The starting design was a helical miniprotein of 92 residues that sat with its first and fourth helices against the target, a DUF4145 domain-containing protein from Lactobacillus. All structures and outcomes reported here were predicted by a structural model and, though plausible, have not been verified by experiment.

Target sequence: MKEFNFDFVKKSHLLEKVNPQISKISNFYQNKQYNEMVFNIRRDVEKLAALLVEQAHLVSDENQGFGLSGKIKTLRQNAVYPATIMRLFDRLRTYGSIAVHSSMNIDEYTAQLALQNYHDLLVFLANYHDGLNAKYADILLKRVQRKKVTA

Starting binder sequence: MRAAELRELLRLLREANITGSAEAFEELYRRGRGVISRRLLENARRAVERYRRASGDPRRRRRALREFRKAAWALYFTIWRLLRRQEEEDEQ

Folding the sequences together gives this model.
Amino acid sequence: MKEFNFDFVKKSHLLEKVNPQISKISNFYQNKQYNEMVFNIRRDVEKLAALLVEQAHLVSDENQGFGLSGKIKTLRQNAVYPATIMRLFDRLRTYGSIAVHSSMNIDEYTAQLALQNYHDLLVFLANYHDGLNAKYADILLKRVQRKKVTA
Amino acid sequence: MRAAELRELLRLLREANITGSAEAFEELYRRGRGVISRRLLENARRAVERYRRASGDPRRRRRALREFRKAAWALYFTIWRLLRRQEEEDEQ
């Protein structure tokens, strides 16, 4: 059963610049090393946020040293991406913070949510920036469609 | 509208939004009539016009760009939903 297909990542010029650690993340998931998986997802997301701020021409002396939270704020305040996408950034940041700053272990359910959010974030960015036609995960596709209908 | 045409509308929108191409937006506007809500298309057209008229005023230009991006996202999701529906129909 194919829940998360990352094959589109190699075809994306945007994502190539970040070199997302898909194999490493997938191995951590398969080995049930969920805290490590989520930490590496956050590392990738931080590199993405930095690249996206730069490509949007939003780098300034004030924000050049900002961490992930500040980069997300910059993208949100300038409407670079819609709120639904910015929420994916926020969730992935939060999962990574839990994995690093607490004694709590990430359970399988939370790991699946993190992986789904990471996958769909990458799908959106690849499709939007590179004109690809990558498919959202079946579960997250239903969630995205439901939110757009009610908005 | 066929899936290929909907994908072309998304390409034009991406080009207009990323590169600031007025030509790409005008083509999107022309080809999207009758498929996309007139109100959404007109809102985006007005935002592009405000952006073009804001030359020489950086604060006004940044504000206009932010408003255009908001309008462009409404268009993007509308076209994307149409494309997903058409692709699902084509698979049957």

On binder helix 1, Arg14, Asn17 and Ile18 gathered around target Tyr128. On helix 4, Arg66 and Arg69 hydrogen-bonded to the backbone of target Gln77 and Asn78, respectively, while Trp73, Tyr76 and Phe77 covered a largely hydrophobic patch formed by target Val80, Tyr81, Pro82, Phe124 and Tyr128. Farther along, binder Trp80 lay against target Tyr136, Leu141 and Val144, and binder Glu87 reached target Asn133 and Lys135.

Round 1 changed binder Asn17, which hydrogen-bonded to target Tyr128 from helix 1, to Trp. The change was predicted to be severely damaging and was dropped. The variant could not be placed reliably on the target, so its contacts were unknown. A bulky indole probably could not reproduce the small amide's hydrogen bond, and it may have crowded the neighbouring side chains.

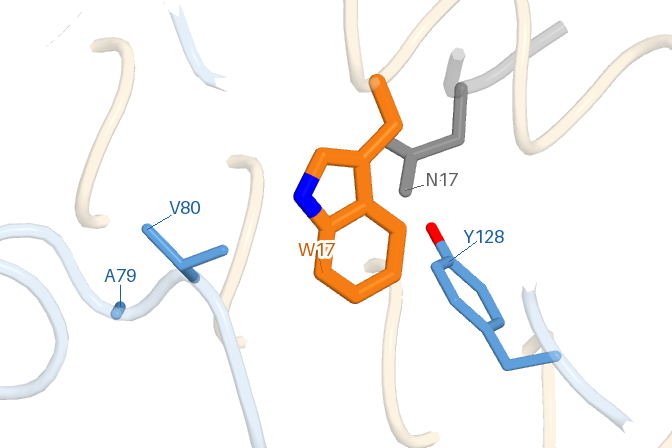
Binder Asn17 to Trp near target Ala79, Val80 and Tyr128, with the old side chain in gray, the new one in orange and target residues in blue. These views use one predicted model apiece and draw its polar contacts as dashes; a bond that most other predictions lack is treated as absent in the text.

In round 2, binder Arg7 was changed to Leu and Arg69 to Phe. Arg7, on helix 1, only grazed target Asn133, whereas Arg69 bonded to the backbone of target Asn78 and lay across Ala79 and Val80. This variant was expected to be a much weaker binder, and the starting design was retained. No dependable binding mode emerged. Phenylalanine cannot donate a side-chain hydrogen bond, which made position 69 a plausible cause, although the two changes were not separated.

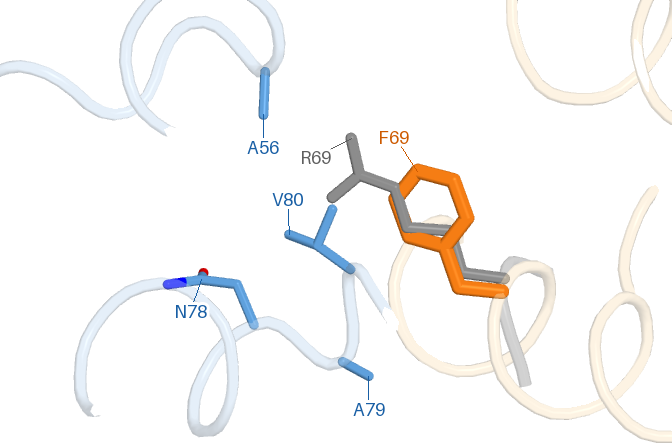
Binder Arg69 to Phe, shown with target Ala56, Asn78, Ala79 and Val80.

Round 3 changed binder Glu87 to Asp, shortening a helix 4 side chain that formed a hydrogen bond with target Asn133 and a salt bridge with Lys135. The change was predicted to be tolerated, with no clear gain, and was not kept. Aspartate hardly reached either partner, and binder Trp80 lost contact with target Leu141. These peripheral polar bonds apparently contributed little, perhaps because water competed for them.

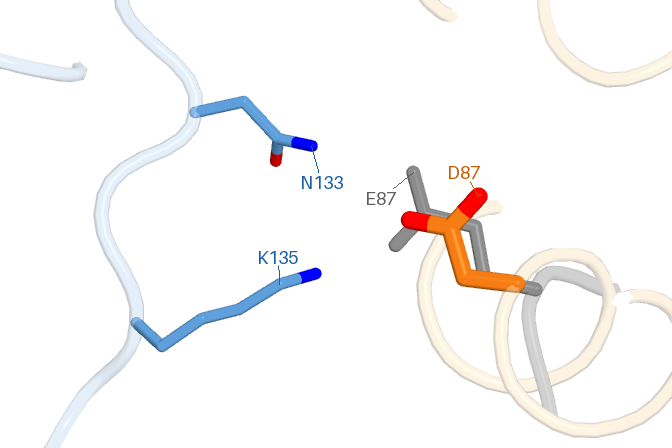
Binder Glu87 to Asp beside target Asn133 and Lys135.

Round 4 combined two binder changes, Arg7 to Gln and Ile36 to Val. Arg7 brushed target Asn133, and Ile36 lay in a loop without lasting target contact. The pair was predicted to be advantageous, and both changes entered the best design so far. The binder shifted on the target, but neither new residue made a persistent contact, so the contacts did not explain the gain.

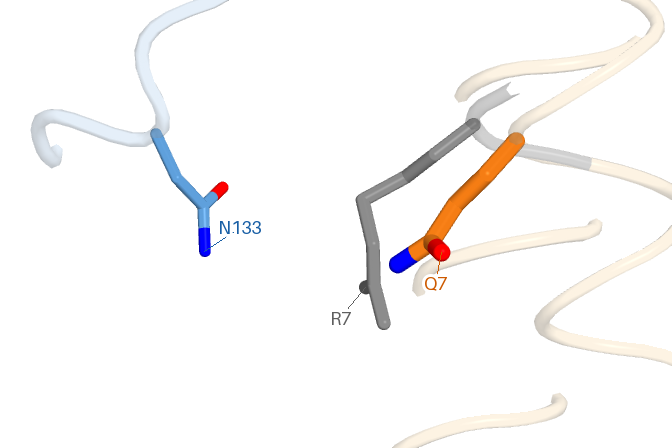
Binder Arg7 to Gln, shown with target Asn133.

In round 5, the binder changes were Val35 to Glu, Arg66 to Glu and Arg81 to Pro. Val35 was a loop residue off the interface; on helix 4, Arg66 now rested against target Asn78 and Arg81 against target Gln145. The result was expected to be a weaker binder than the best design so far and was set aside. Glu66 only skimmed target Gln77 and Ala79, and Pro81 scarcely met Gln145. As the binder moved, its Arg14 and Ile18 gained contact with target His129, while its Trp80 left target Tyr136. Proline may have distorted the helix, and glutamate would be a poor partner for backbone carbonyls, but neither effect was isolated.

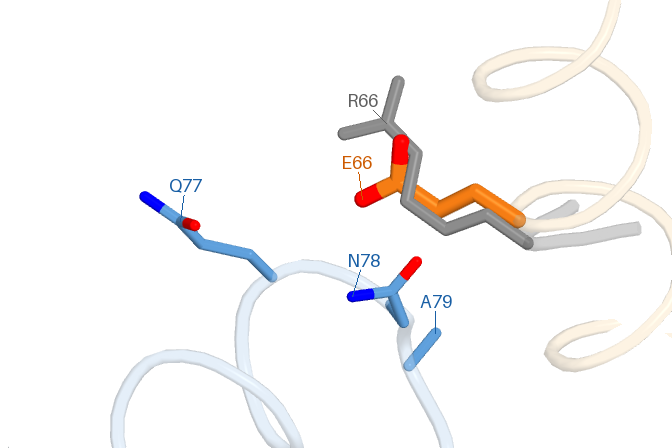
Binder Arg66 to Glu near target Gln77, Asn78 and Ala79.

Round 6 changed binder Arg14 to Val on helix 1. The arginine lay against target Tyr128 and hydrogen-bonded to its backbone. Predicted to be damaging, the change was not carried forward. Valine still touched Tyr128 but made no hydrogen bond, and the binder shifted, bringing its Ile18 against target His129 and taking its Trp80 off target Tyr136. This suggested that nonpolar contact alone did not replace the reach and hydrogen bonding of arginine.

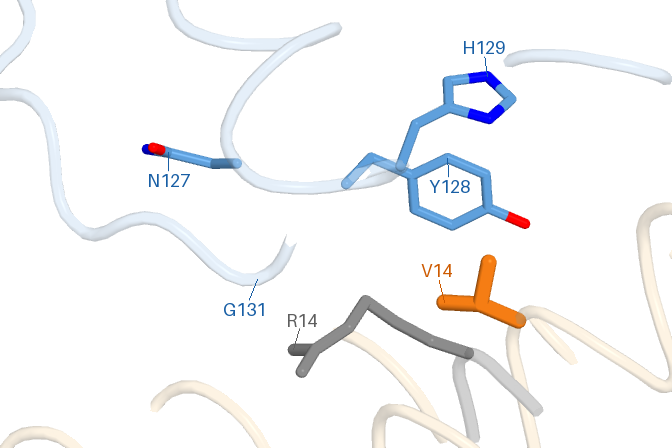
Binder Arg14 to Val with target Asn127, Tyr128, His129 and Gly131.

Round 7 changed binder Val35 to Ala in the loop and Ala74 to Met on helix 4. Neither original residue consistently touched the target. A weaker binder was expected, and both changes were discarded. The new side chains also stayed off the target, although the binder moved and its Ile18 met target His129. The contacts offered no clear reason for the loss.

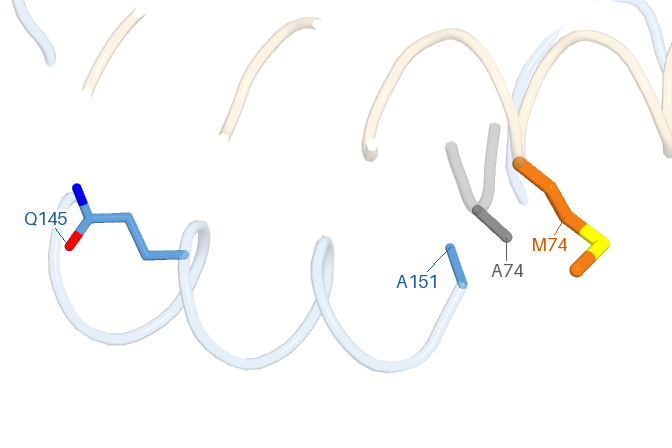
Binder Ala74 to Met, shown with target Gln145 and Ala151.

In round 8, binder Ser37 was changed to His and Arg81 to Lys. Ser37 was a loop residue with no regular target partner, while Arg81 leaned on target Gln145. The pair was predicted to be about neutral and was not adopted. His37 found no partner either, and Lys81 made only glancing contact with Gln145, which suggested that close contact there mattered little.

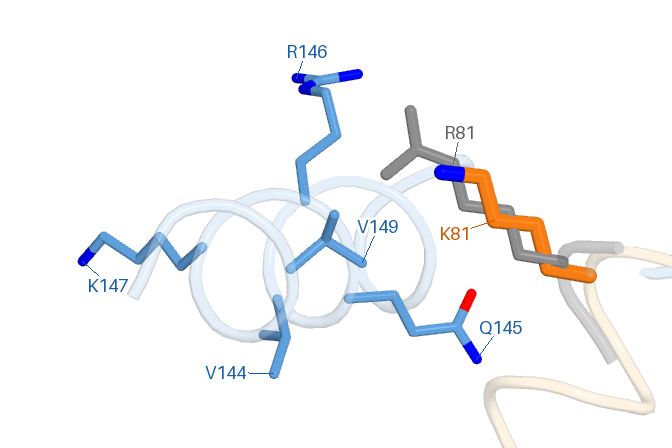
Binder Arg81 to Lys near target Val144, Gln145, Arg146 and Lys147.

Round 9 made two changes on binder helix 4, Trp73 to Tyr and Arg84 to His. Trp73 hydrogen-bonded to the backbone of target Val80 and nestled among Val80, Tyr81, Pro82, Phe124 and Tyr128; Arg84 had no stable contact. Together they were predicted to be highly damaging and were rejected. The variant had no reliable placement on the target. The smaller tyrosine probably could not both cover the patch and reach the backbone as the indole did, though the histidine may also have contributed.

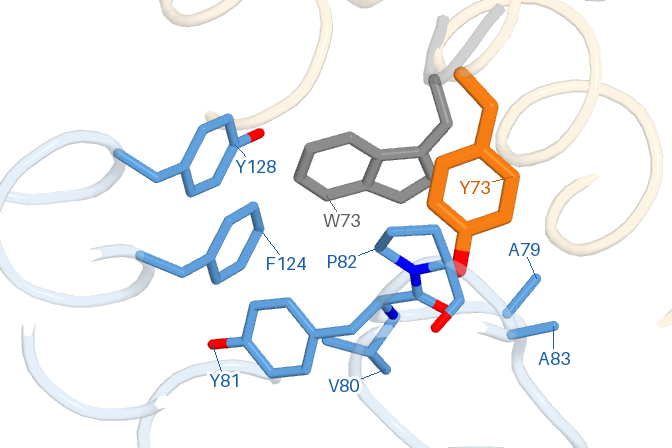
Binder Trp73 to Tyr, laid onto the earlier design's pose, among target Val80, Tyr81, Pro82, Phe124 and Tyr128.

Round 10 changed only binder Arg84 to Gln, replacing a side chain that had no sustained contact with the target. This variant was expected to be a weaker binder and was not kept. Gln84 formed hydrogen bonds with target Asn133 and Lys135, and the binder shifted. The added bonds did not account for the outcome; they may have failed to repay the cost of shedding water or of repositioning the helix.

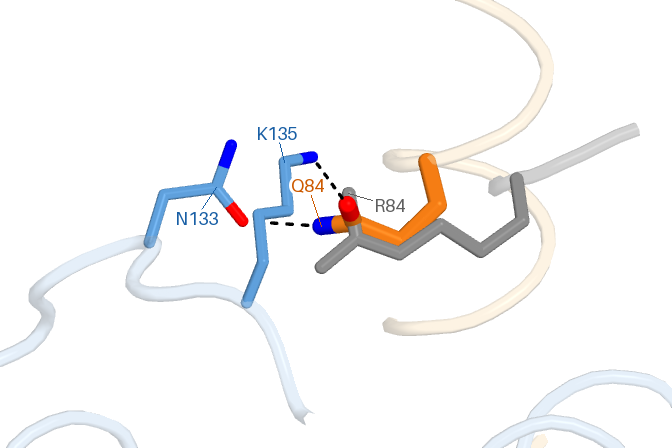
Binder Arg84 to Gln beside target Asn133 and Lys135.

In round 11, binder Leu40, a helix 3 residue outside the interface, was changed to Asp. The change was predicted to be tolerated but brought no advantage, so leucine stayed. Aspartate did not engage the target either. The binder moved, with its Ile18 gaining target His129 and its Trp80 losing target Tyr136. The same exchange had accompanied poorer predictions in rounds 5 and 6, so it was probably not decisive by itself.

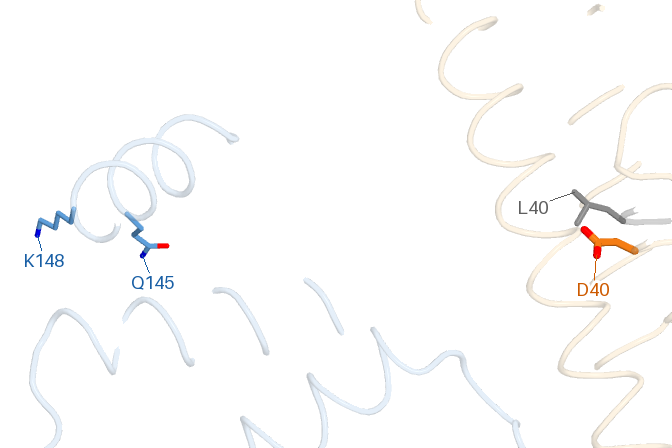
Binder Leu40 to Asp, shown with target Gln145 and Lys148.

Round 12 changed binder Arg69 to Lys on helix 4. The arginine bonded to the backbone of target Asn78 and lay over Ala79 and Val80. The substitution was predicted to be damaging, and arginine was retained. In a shifted arrangement, lysine kept only the Ala79 contact. Positive charge alone therefore seemed insufficient: the longer reach and broad hydrogen-bonding face of arginine probably mattered, in keeping with the phenylalanine variant of round 2.

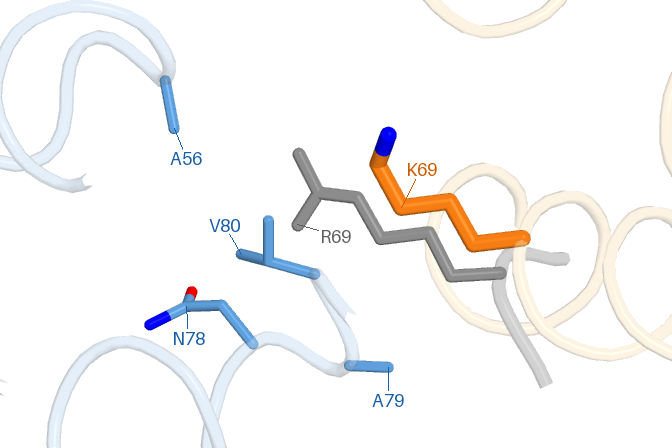
Binder Arg69 to Lys near target Ala56, Asn78, Ala79 and Val80.

Round 13 changed binder Thr19 to Lys, at a helix 1 position without lasting target contact. The variant was expected to be a stronger binder and became the best design so far. The binder settled differently, yet Lys19 made no persistent contact that would explain the gain. Lysine suits a helix better than the branched threonine does, so an indirect effect through helix 1 was possible.

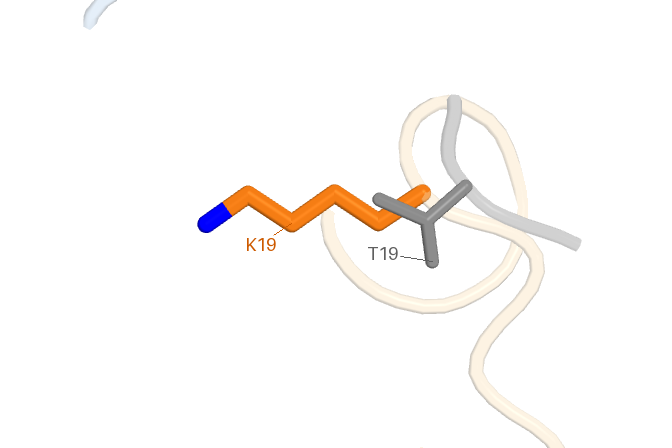
Binder Thr19 to Lys, with no target residue near enough to be drawn.

In round 14, binder Arg66 was changed to Trp and Tyr76 to Ser, both on helix 4. Arg66 had rested on target Asn78 and Tyr76 on target Tyr128. A far weaker binder was predicted, and neither change was kept. No trustworthy complex was obtained. Serine would remove aromatic contact with Tyr128, and tryptophan might fit poorly beside the polar Asn78; either or both could have been responsible.

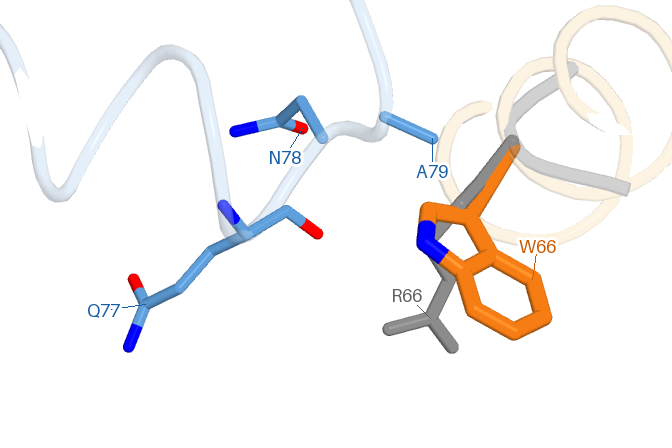
Binder Arg66 to Trp with target Gln77, Asn78 and Ala79.

Round 15 changed binder Arg14 to His and Tyr76 to Asp, replacing two residues that met target Tyr128 from different helices. The combination was predicted to be severely damaging and was dropped. The variant's position on the target was again uncertain. Both variants that lost Tyr76 fared very poorly, which pointed to a need for its ring against Tyr128, although each carried a second change and replacing Arg14 alone had already been unfavourable.

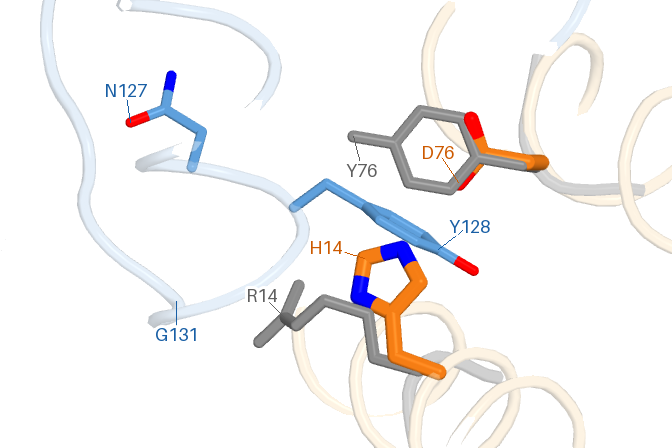
Binder Arg14 to His and Tyr76 to Asp, laid onto the earlier design's pose, near target Asn127, Tyr128 and Gly131.

Round 16 changed binder Ala74 to Pro, Trp80 to Arg and Glu87 to Leu, all on helix 4. In the best design so far, none of these held a regular target contact, Trp80 and Glu87 having lost their original partners. The set was predicted to be advantageous and was kept. Arg80 lay against target Asn127 and hydrogen-bonded to Asn133 and the backbone of Leu132, while Leu87 rested on Asn133. Elsewhere, binder Arg14 gained contact with target His129, and binder Trp73 lost its hydrogen bond to the backbone of target Val80. Pro74 stayed off the target. The new hold on the target loop was a plausible source of the gain, but no single change could be credited, including the proline, which ordinarily strains a helix.

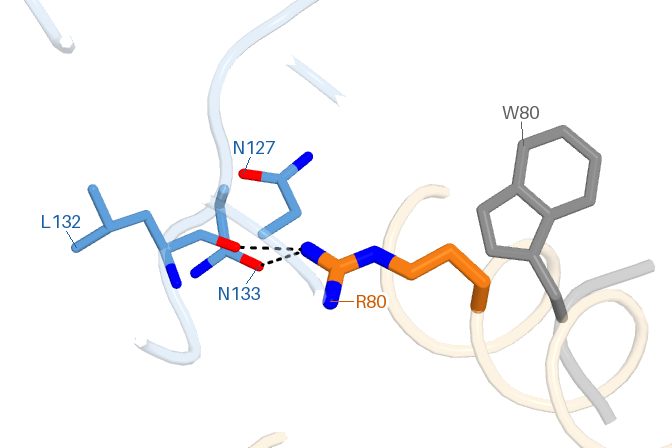
Binder Trp80 to Arg beside target Asn127, Leu132 and Asn133.

The design from round 16 was the best overall and was expected to be a much stronger binder than the starting design, with a confidently modelled interface. It carried Arg7 to Gln, Thr19 to Lys, Ile36 to Val, Ala74 to Pro, Trp80 to Arg and Glu87 to Leu.

Final binder sequence: MRAAELQELLRLLREANIKGSAEAFEELYRRGRGVVSRRLLENARRAVERYRRASGDPRRRRRALREFRKAAWPLYFTIRRLLRRQLEEDEQ

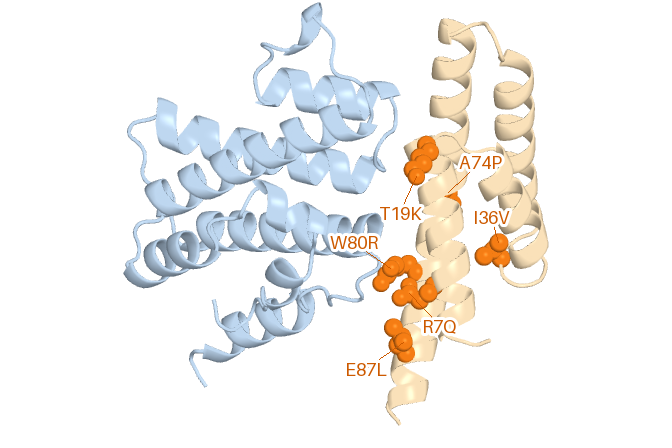
The whole final complex, with the target in pale blue, the binder in pale orange and side chains that differ from the start as orange spheres.

Overall, the predictions favoured a binder with an aromatic centre flanked by long hydrogen-bond donors. Binder Trp73 spanned the target patch of Val80, Tyr81, Pro82, Phe124 and Tyr128, supported by binder Tyr76, Phe77 and Ile18, the last two of which were never varied. Around that centre, arginines at binder positions 14, 66, 69 and 80 bonded to the target backbone at Tyr128, Gln77, Asn78 and Leu132, respectively. The case for arginine was clearest at positions 14 and 69, where single changes tested it. Binder Lys70 against target Ala79 and binder Leu87 against target Asn133 completed the interface.

The predictions disfavoured tryptophan in place of the small, polar binder Asn17, shorter replacements for Arg14 or Arg69, and combinations that shrank or removed the rings at positions 73 and 76. They gave little reason to preserve the salt bridge to target Lys135, and extra hydrogen bonds at that edge did not by themselves ensure a better design. Positions off the interface also moved the predicted outcome in both directions, so they could not be assumed neutral.